This site on the target, a PIN domain-containing protein from Betaproteobacteria, posed a problem of mixed chemistry. Nonpolar side chains lay beside charged ones and exposed backbone groups, so a binder had to cover greasy surface without stranding polar atoms away from water.

Target sequence: MASALIDASALAALFGRNPIQTQKYDELLALASLEHWALATTWPCVAKACALIAPPGRFALLNWLGKEAIFIFPFEQTALLDFSALMMRHTHPPKDEAGQKGGESEMDLAEASLYRLAVETGVTRIMTLDGLDFARYRLPDGRQFEIL

Starting binder, an 87-residue minibinder: AARLLERFLEALRASVSEETYEELARAFRARFFRRPSDDDDDDDDDFDDEDMSPEEFFRLLAELSRLLRRFGFSEAEAQRLIREAFA

Computed backbone of the complex, before any changes:
């Protein structure tokens, strides 16, 4: 069965006001339906997506998720230890030799939860507008996320 | 779900010693094997895998990973084995 993860930025784009971004993810969801992809996100990604979009789209997102359009993976409380360790390791950007403003990149809770879901399930295909951020991460087996 | 588990077990057999495989296969089958063909209508016992819900799919993958780690596999090894089985 084909599968993919969806991060907060993609969830927000589905219900945001940028028609190019909305159309991209509508097309990906249509393909996922046609090919029977298993789709998942995490509760931190839902919370972040709600913060990113205005109330009309926010309520549409919540209603859509409430109809079980995708699975929201329920991490147990102890997963917070893993999230904390991941976020701590990714709080400082990789230092280049110049030590300059190489773009400060801090893994947030939503990204940590998706990284952990990828590790727990082996699913590395991801719908995200933050592909540059996810491209920098390396999974424990050395592979990268596959940005859709 | 039964087809996905068997596919995983075939990939596992290729990746570990025979002795380790037998222990793991026993544990995985005891955890996941049951009731494959209780349906009343079936000449088609093997259709279940394509009807698996996203929740069942992601939970199965996570449980396989957890069980592998219980047997001493690293996170990297578990991730690789699951990805190879379902690639």
């Amino acid at each position: 069965m084909a599968s993919a993860l969806i991060d907060a930025s993609a969830l927000a784009a589905l219900f945001g006001r940028n028609p190019i971004q909305t159309q991209k993810y509508d097309e990906l969801l249509a393909l996922a339906s046609l090919e029977h992809w298993a789709l998942a996100t995490t509760w931190p990604c839902v919370a972040k997506a709600c913060a990113l979009i205005a109330p009309p789209g926010r309520f549409a997102l919540l209603n859509w998720l409430g109809k079980e359009a995708i699975f929201i993976f329920p991490f147990e409380q102890t997963a917070l230890l893993d999230f904390s360790a991941l976020m701590m390791r990714h709080t400082h950007p990789p230092k280049d030799e110049a030590g300059q403003k190489g773009g400060e990149s801090e893994m947030d809770l939503a990204e940590a939860s998706l990284y952990r879901l990828a590790v727990e399930t082996g699913v590395t295909r991801i719908m995200t507008l933050d592909g540059l951020d996810f491209a920098r991460y390396r999974l424990p087996d050395g592979r990268q996320f596959e940005i859709l | 779900a039964a087809r996905l588990l068997e596919r995983f077990l075939e990939a596992l057999r290729a990746s570990v010693s025979e002795e380790t495989y037998e222990e793991l296969a026993r544990a995985f089958r005891a955890r996941f094997f049951r009731r494959p063909s209780d349906d009343d209508d079936d000449d088609d016992d093997d259709f279940d895998d394509e009807d698996m819900s996203p929740e069942e799919f992601f939970r199965l993958l996570a449980e396989l990973s957890r069980l592998l780690r219980r047997f001493g596999f690293s996170e990297a090894e578990a991730q690789r084995l699951i990805r190879e089985a379902f690639a």

All structures and binding effects here were estimated by modeling, and none was tested experimentally. The binder met the target with its third and fourth helices. Each trial edited the template, meaning the best design so far, which at first was the starting binder.

## Trial 1: F58L

The binder's Phe58, in helix 3, lay against the target's Leu5, Ala38, Leu39, Ala40, Phe71, Phe73, Thr121 and Val123. Leucine here was predicted to impair binding, and the edit was dropped. The variant could not be placed reliably on the target. Leucine probably filled this broad nonpolar patch less well than an aromatic ring.

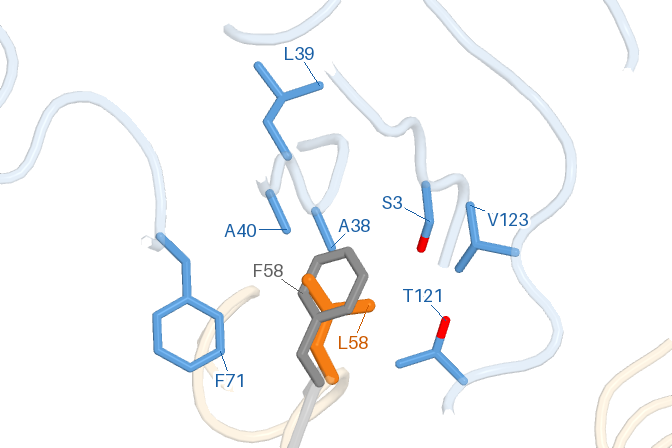
F58L near the target's Ala38, Phe71 and Val123, with the old side chain gray, the new one orange and target residues blue. In every panel, a dashed line is a polar contact in that particular model; the description keeps to bonds found in a majority of the models.

## Trial 2: R59S and I82K

Arg59 in helix 3 rested on the target's Phe71, while Ile82 in helix 4 grazed target residues Glu120, Thr121 and Gly122. Together the edits left predicted binding about the same, and neither was kept. Ser59 scarcely reached Phe71, and Lys82 hydrogen-bonded to the backbone of Val119 and Glu120. The binder's Ser65 gained a bond to the Glu120 backbone, while its Gln79 lost one to the target's Asp141. Gains and losses may have canceled.

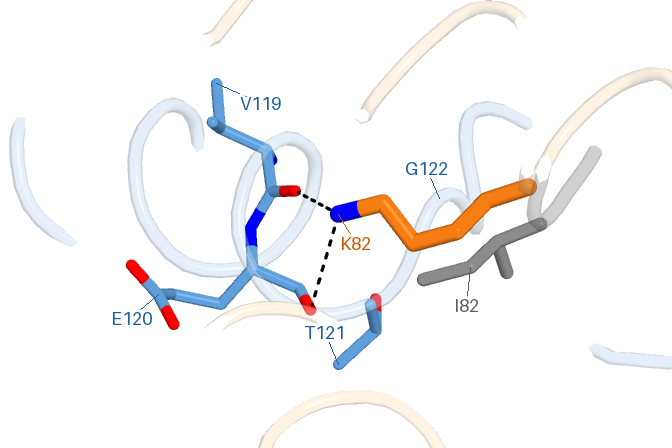
I82K beside the target's Val119, Glu120, Thr121 and Gly122.

## Trial 3: F58T and Q79F

The binder's Phe58 covered the nonpolar patch, and Gln79 in helix 4 touched the target's Leu139 and Asp141, bonding to the latter's backbone. The pair was computed to be strongly unfavorable and was discarded. No dependable binding arrangement emerged. Small, polar threonine seemed a poor substitute for the ring, given trial 1, but Q79F could also have contributed.

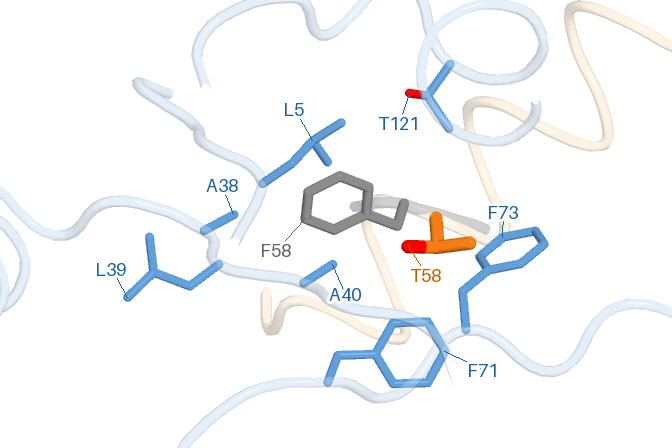
F58T laid onto the earlier design's pose, near the target's Leu5, Phe71 and Phe73.

## Trial 4: F33A

Phe33, in a binder loop, had no lasting contact with the target. Alanine made no appreciable difference to predicted binding, so the template stayed. Ala33 was equally detached, suggesting that the interface did not depend on this ring.

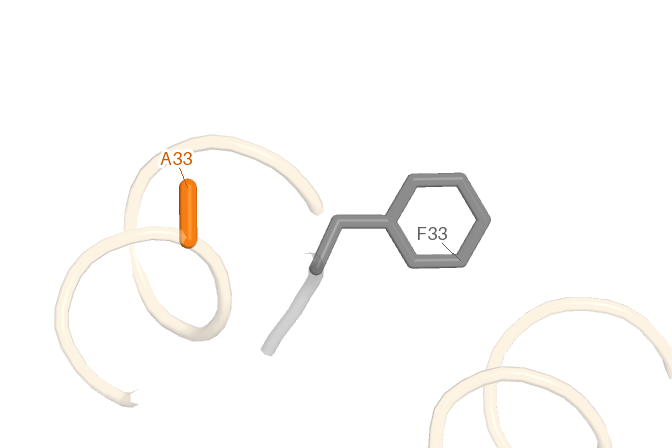
F33A, with no target residue close enough to draw.

## Trial 5: E75R

Glu75 in helix 4 formed a salt bridge with the target's Arg116 and touched its Val119 and Pro140. Reversing the charge was predicted to impair binding, and glutamate was retained. The variant's position on the target was uncertain, but replacing an attraction to Arg116 with a repulsion offered a likely explanation.

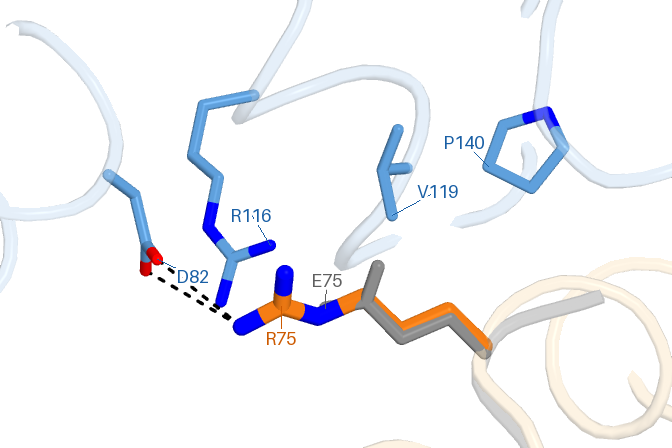
E75R near the target's Asp82, Arg116, Val119 and Pro140.

## Trial 6: E55V

Glu55 in helix 3 leaned on the target's Phe71. The model rated valine unfavorable for binding, and it was not adopted. No trustworthy pose was available to explain why. Valine's short, branched side chain may have suited the helix or the reach to Phe71 less well.

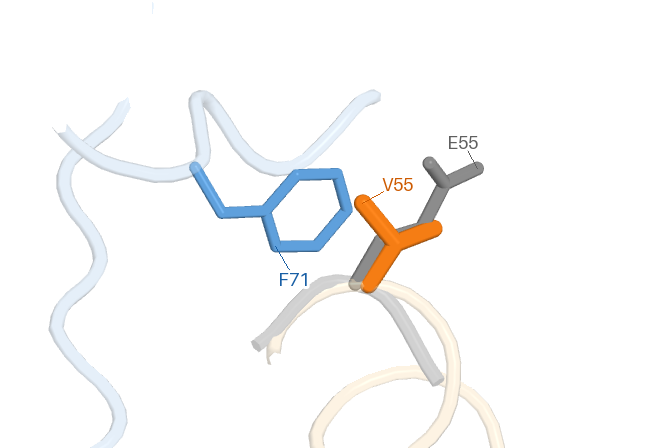
E55V beside the target's Phe71.

## Trial 7: P54S

Pro54, early in helix 3, sat against the target's Ala38. Serine was predicted to improve binding, and this variant became the template. Ser54 preserved the Ala38 contact and added a hydrogen bond to the backbone of the target's Leu39. Proline has no hydrogen-bond donor, so serine probably helped by pairing with a strand that proline could only touch.

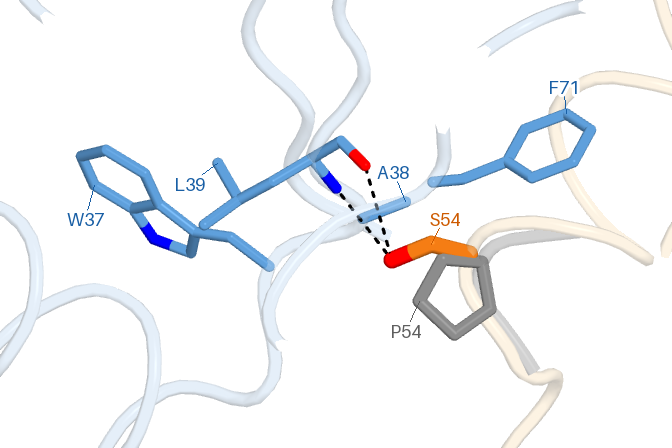
P54S beside the target's Trp37, Ala38, Leu39 and Phe71.

## Trial 8: E55R

In the new template, the binder's Glu55 still contacted the target's Phe71. Arginine was computed to be neutral and was not kept. It lay against the same ring. Both residues have unbranched methylene stems, which may have mattered more here than the sign of the charge.

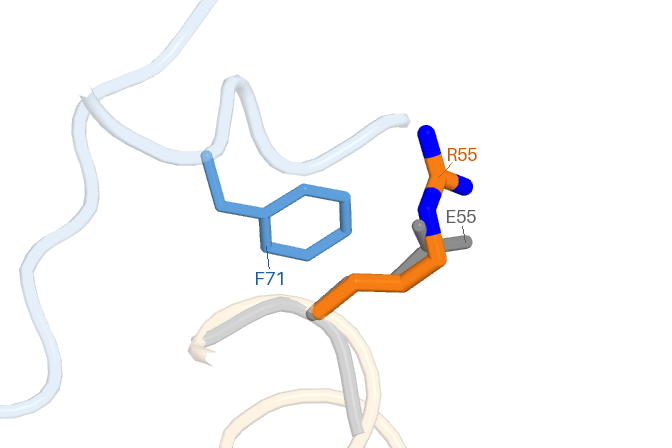
E55R beside the target's Phe71.

## Trial 9: I82T

The binder's Ile82 only brushed the target's Glu120 and Thr121. Predicted binding held steady with threonine, leaving the template unchanged. Thr82 settled against the target's Thr121 and Gly122, and the binder's Arg83 also reached Gly122. However, binder residues Ser65 and Ala76 lost touch with the target's Glu120 and Asp141, respectively, so packing seemed merely redistributed.

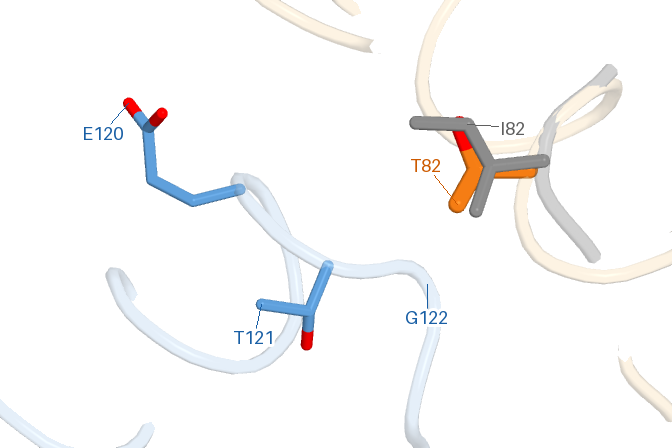
I82T near the target's Glu120, Thr121 and Gly122.

## Trial 10: E50R

Glu50, in the acidic loop before helix 3, made no consistent target contact. The charge reversal had little computed effect and was set aside. Arg50 found no steady partner either, presumably leaving its charge in solvent.

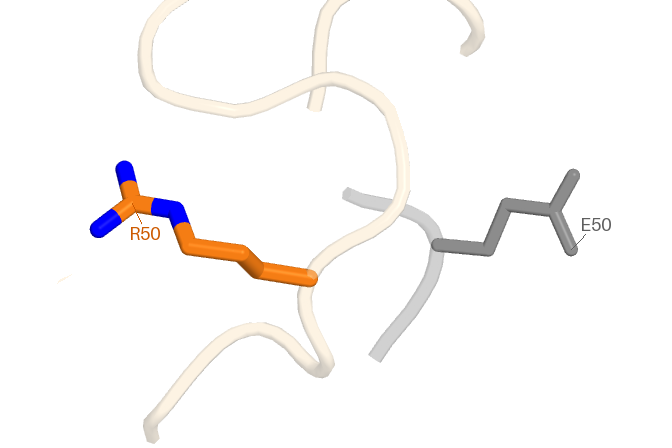
E50R with the old binder laid onto the new pose and no target residue close enough to draw.

## Trial 11: Q79S and F86Q

The binder's Gln79 touched the target's Asp141 and bonded to its backbone, while Phe86, near the end of helix 4, had no stable contact. The combination was computed to be favorable, and both edits entered the template. Ser79 lightly touched the target's Ala118, Val119, Gly122 and Asp141. Gln86 hydrogen-bonded to the backbone of the target's Thr121, and the binder's Ile82 now packed against that threonine. A smaller residue at 79 may have let the helix settle while glutamine supplied a polar anchor, but neither edit was tested alone.

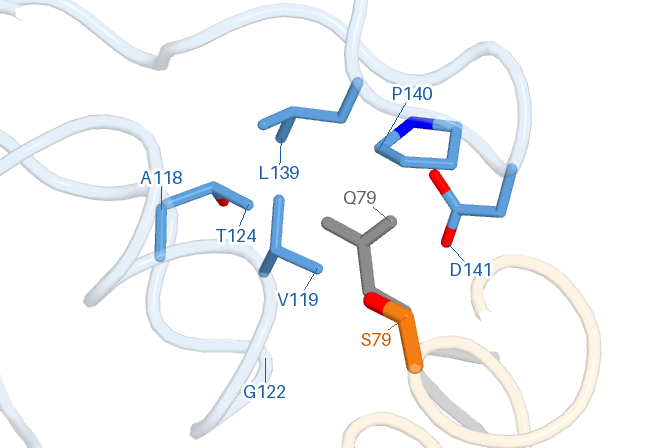
Q79S near the target's Ala118, Val119, Gly122 and Asp141.

## Trial 12: E55R

This edit was repeated on the updated template, where the binder's Glu55 still met the target's Phe71. Again predicted binding was essentially unchanged, and glutamate stayed. Arg55 maintained the ring contact, and the binder's Ser79 gained a hydrogen bond to the target's Val119 backbone. That extra bond was apparently insufficient to shift the balance.

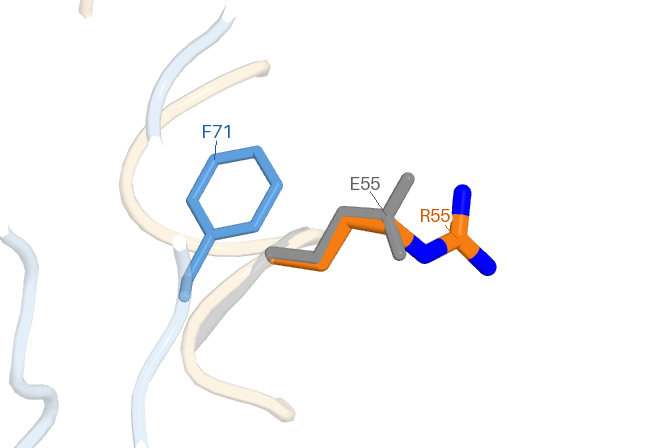
E55R next to the target's Phe71.

## Trial 13: R69Y and R83H

Arg69 in helix 3 formed a salt bridge with the target's Glu120, and Arg83 in helix 4 formed one with its Asp141. Each also sat near a like charge on the target, Arg116 and Arg143 respectively. Replacing both was computed to be neutral, and neither edit was carried forward. Tyr69 skimmed Arg116, Val119 and Glu120. His83 packed against Arg143 and hydrogen-bonded to it and to the target's Gly122 backbone, while the binder's Ser79 also bonded to Arg143. New bonds and reduced repulsion may have offset the lost salt bridges.

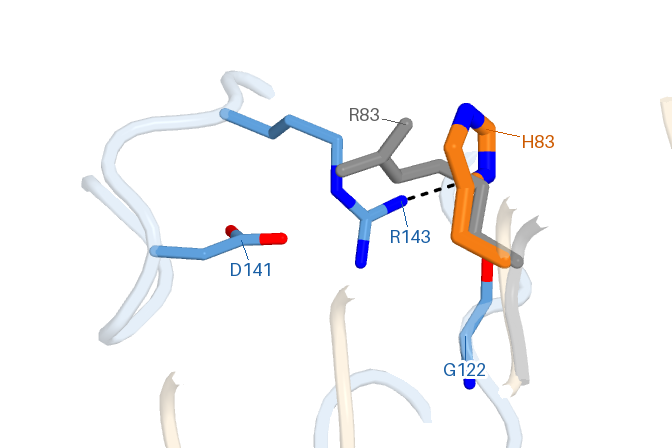
R83H near the target's Gly122, Asp141 and Arg143.

## Trial 14: E55D and Q86G

The binder's Glu55 touched the target's Phe71, and its Gln86 bonded to the target's Thr121 backbone. These edits together were predicted to impair binding and were rejected. Asp55 still contacted Phe71, but Gly86 lost the bond and only grazed the target's Met1. That loss, with glycine's weak helix preference, was a plausible cause, although the shorter aspartate could have shared responsibility.

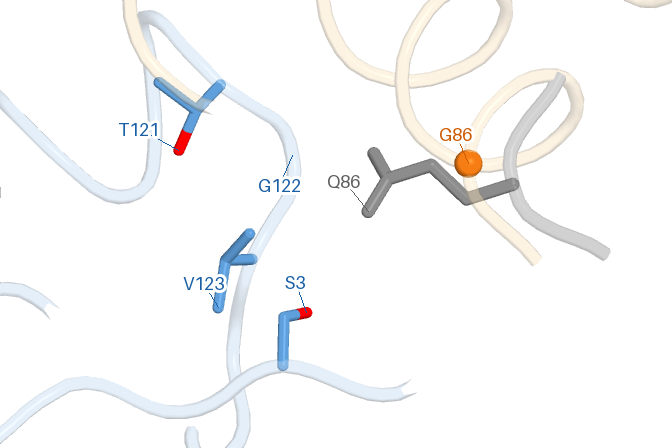
Q86G near the target's Ser3, Thr121, Gly122 and Val123.

## Trial 15: R80K

Arg80 in helix 4 made only glancing contact with the target's Asp141. Lysine left computed binding much as it was, and the template stood. Lys80 touched Asp141 just as lightly, as might be expected of a peripheral swap that preserved charge.

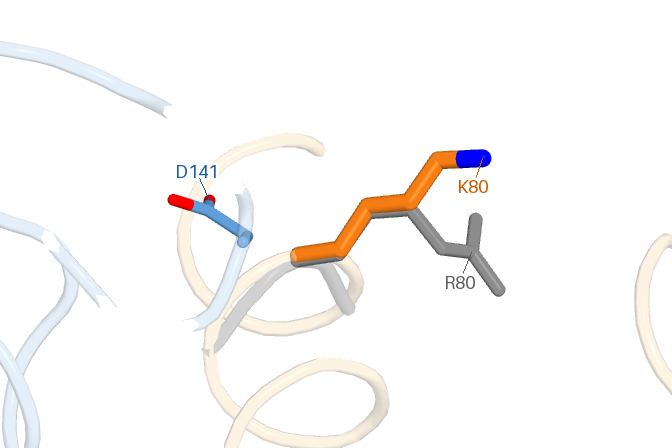
R80K near the target's Asp141.

## Trial 16: D51G

Asp51, in the binder's acidic loop, had no persistent target partner. Glycine was predicted neither to improve nor to impair binding and was not retained. It too stayed clear of the target, so the lost charge and added flexibility probably mattered little.

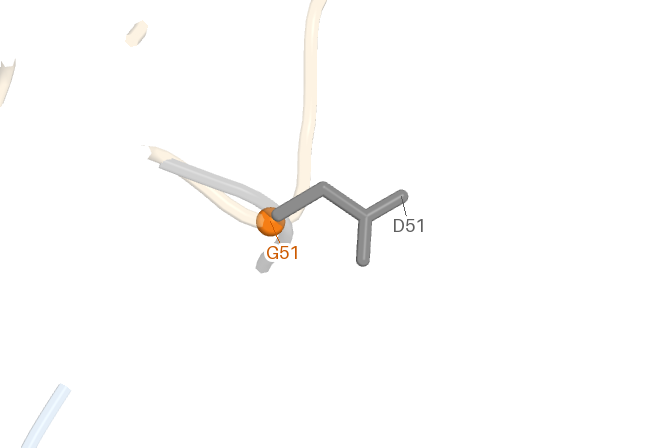
D51G, with no target residue close enough to draw.

## Trial 17: M52W

Met52, in the loop just before helix 3, rested against the target's Met1. Tryptophan was computed to be unfavorable, so methionine remained. Trp52 still lay against Met1, and the contacts did not explain the decline. The rigid, bulky ring may have been harder to accommodate.

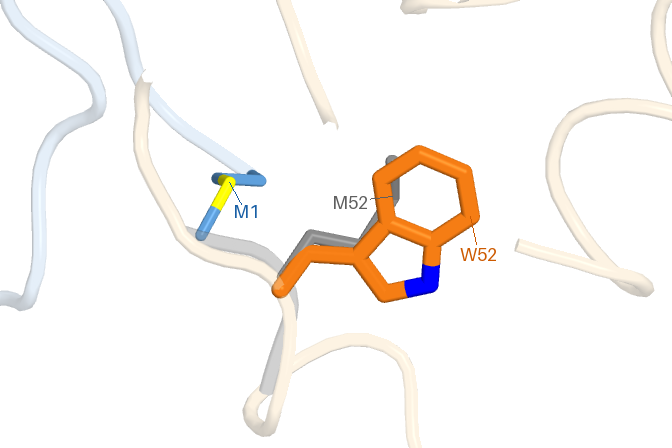
M52W beside the target's Met1.

## Trial 18: S65F

Ser65 in helix 3 contacted the target's Glu120. Phenylalanine was predicted to improve binding and was taken into the template. Its ring covered both Glu120 and the target's Val119, while the binder's Ser79 packed against Val119 and bonded to its backbone. The binder's Arg69 lost its Glu120 salt bridge but also moved away from the target's Arg116. Added nonpolar burial was the likeliest benefit, since the Ser79 bond had appeared in trial 12 without a predicted gain.

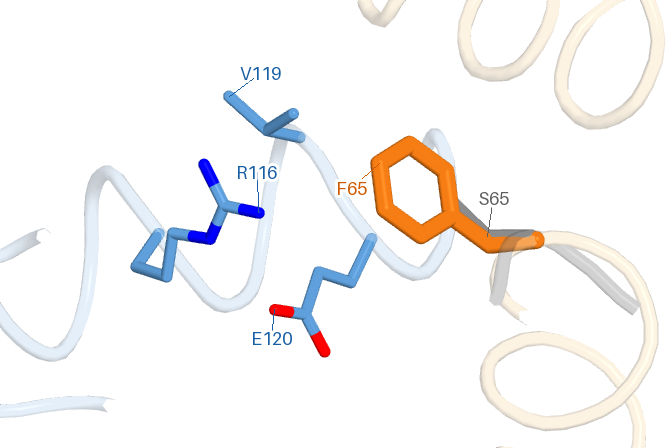
S65F near the target's Arg116, Val119 and Glu120.

## Trial 19: E50M

The binder's loop residue Glu50 now brushed the target's Met1. Methionine produced no clear change in predicted binding and was not kept. Met50 grazed the target's His36 instead, apparently trading one marginal contact for another.

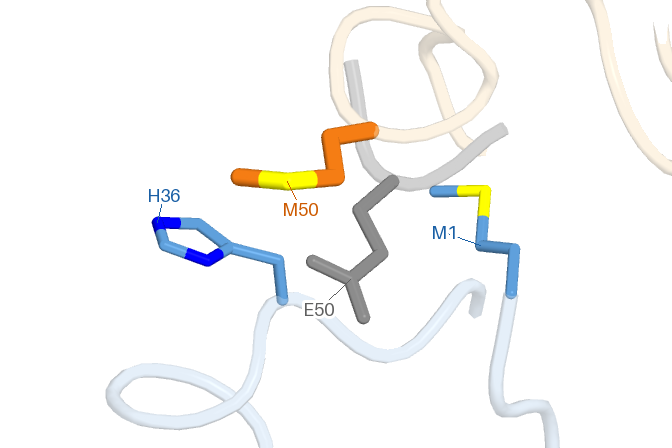
E50M near the target's Met1 and His36.

## The final design and the target's preferences

The best design came from trial 18 and carried P54S, S65F, Q79S and F86Q. It was predicted to bind far better than the starting binder, with a confidently modeled interface.

Final binder: AARLLERFLEALRASVSEETYEELARAFRARFFRRPSDDDDDDDDDFDDEDMSSEEFFRLLAELFRLLRRFGFSEAEASRLIREAQA

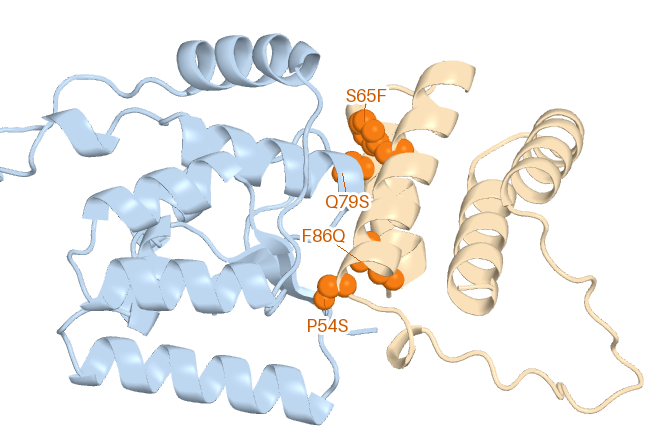
The whole final complex, with the target pale blue, the binder pale orange and side chains that differ from the start as orange spheres.

The predictions favored a nonpolar core on helix 3, with the binder's Phe58 covering the target's patch around Leu5, Phe71, Phe73 and Val123. Binder residues Phe57, Leu61 and Ala62 flanked it, though they were never varied. A second ring at binder position 65 was favored over the target's Val119 and Glu120.

Around this core, the predictions favored polar residues able to reach the target's backbone: Ser54 for Leu39 and, as a pair, Ser79 for Val119 and Gln86 for Thr121. They also favored keeping acidic Glu75 opposite the target's Arg116. The salt bridges of the binder's Arg69 and Arg83 appeared more replaceable, and binder position 55 accepted a long side chain of either charge.

The modeled results argued against smaller side chains at binder position 58, arginine at 75, valine at 55, tryptophan at 52, and Asp55 combined with Gly86. Edits at binder positions 33, 50, 51 and 80, which had little or no target contact, offered no predicted gain.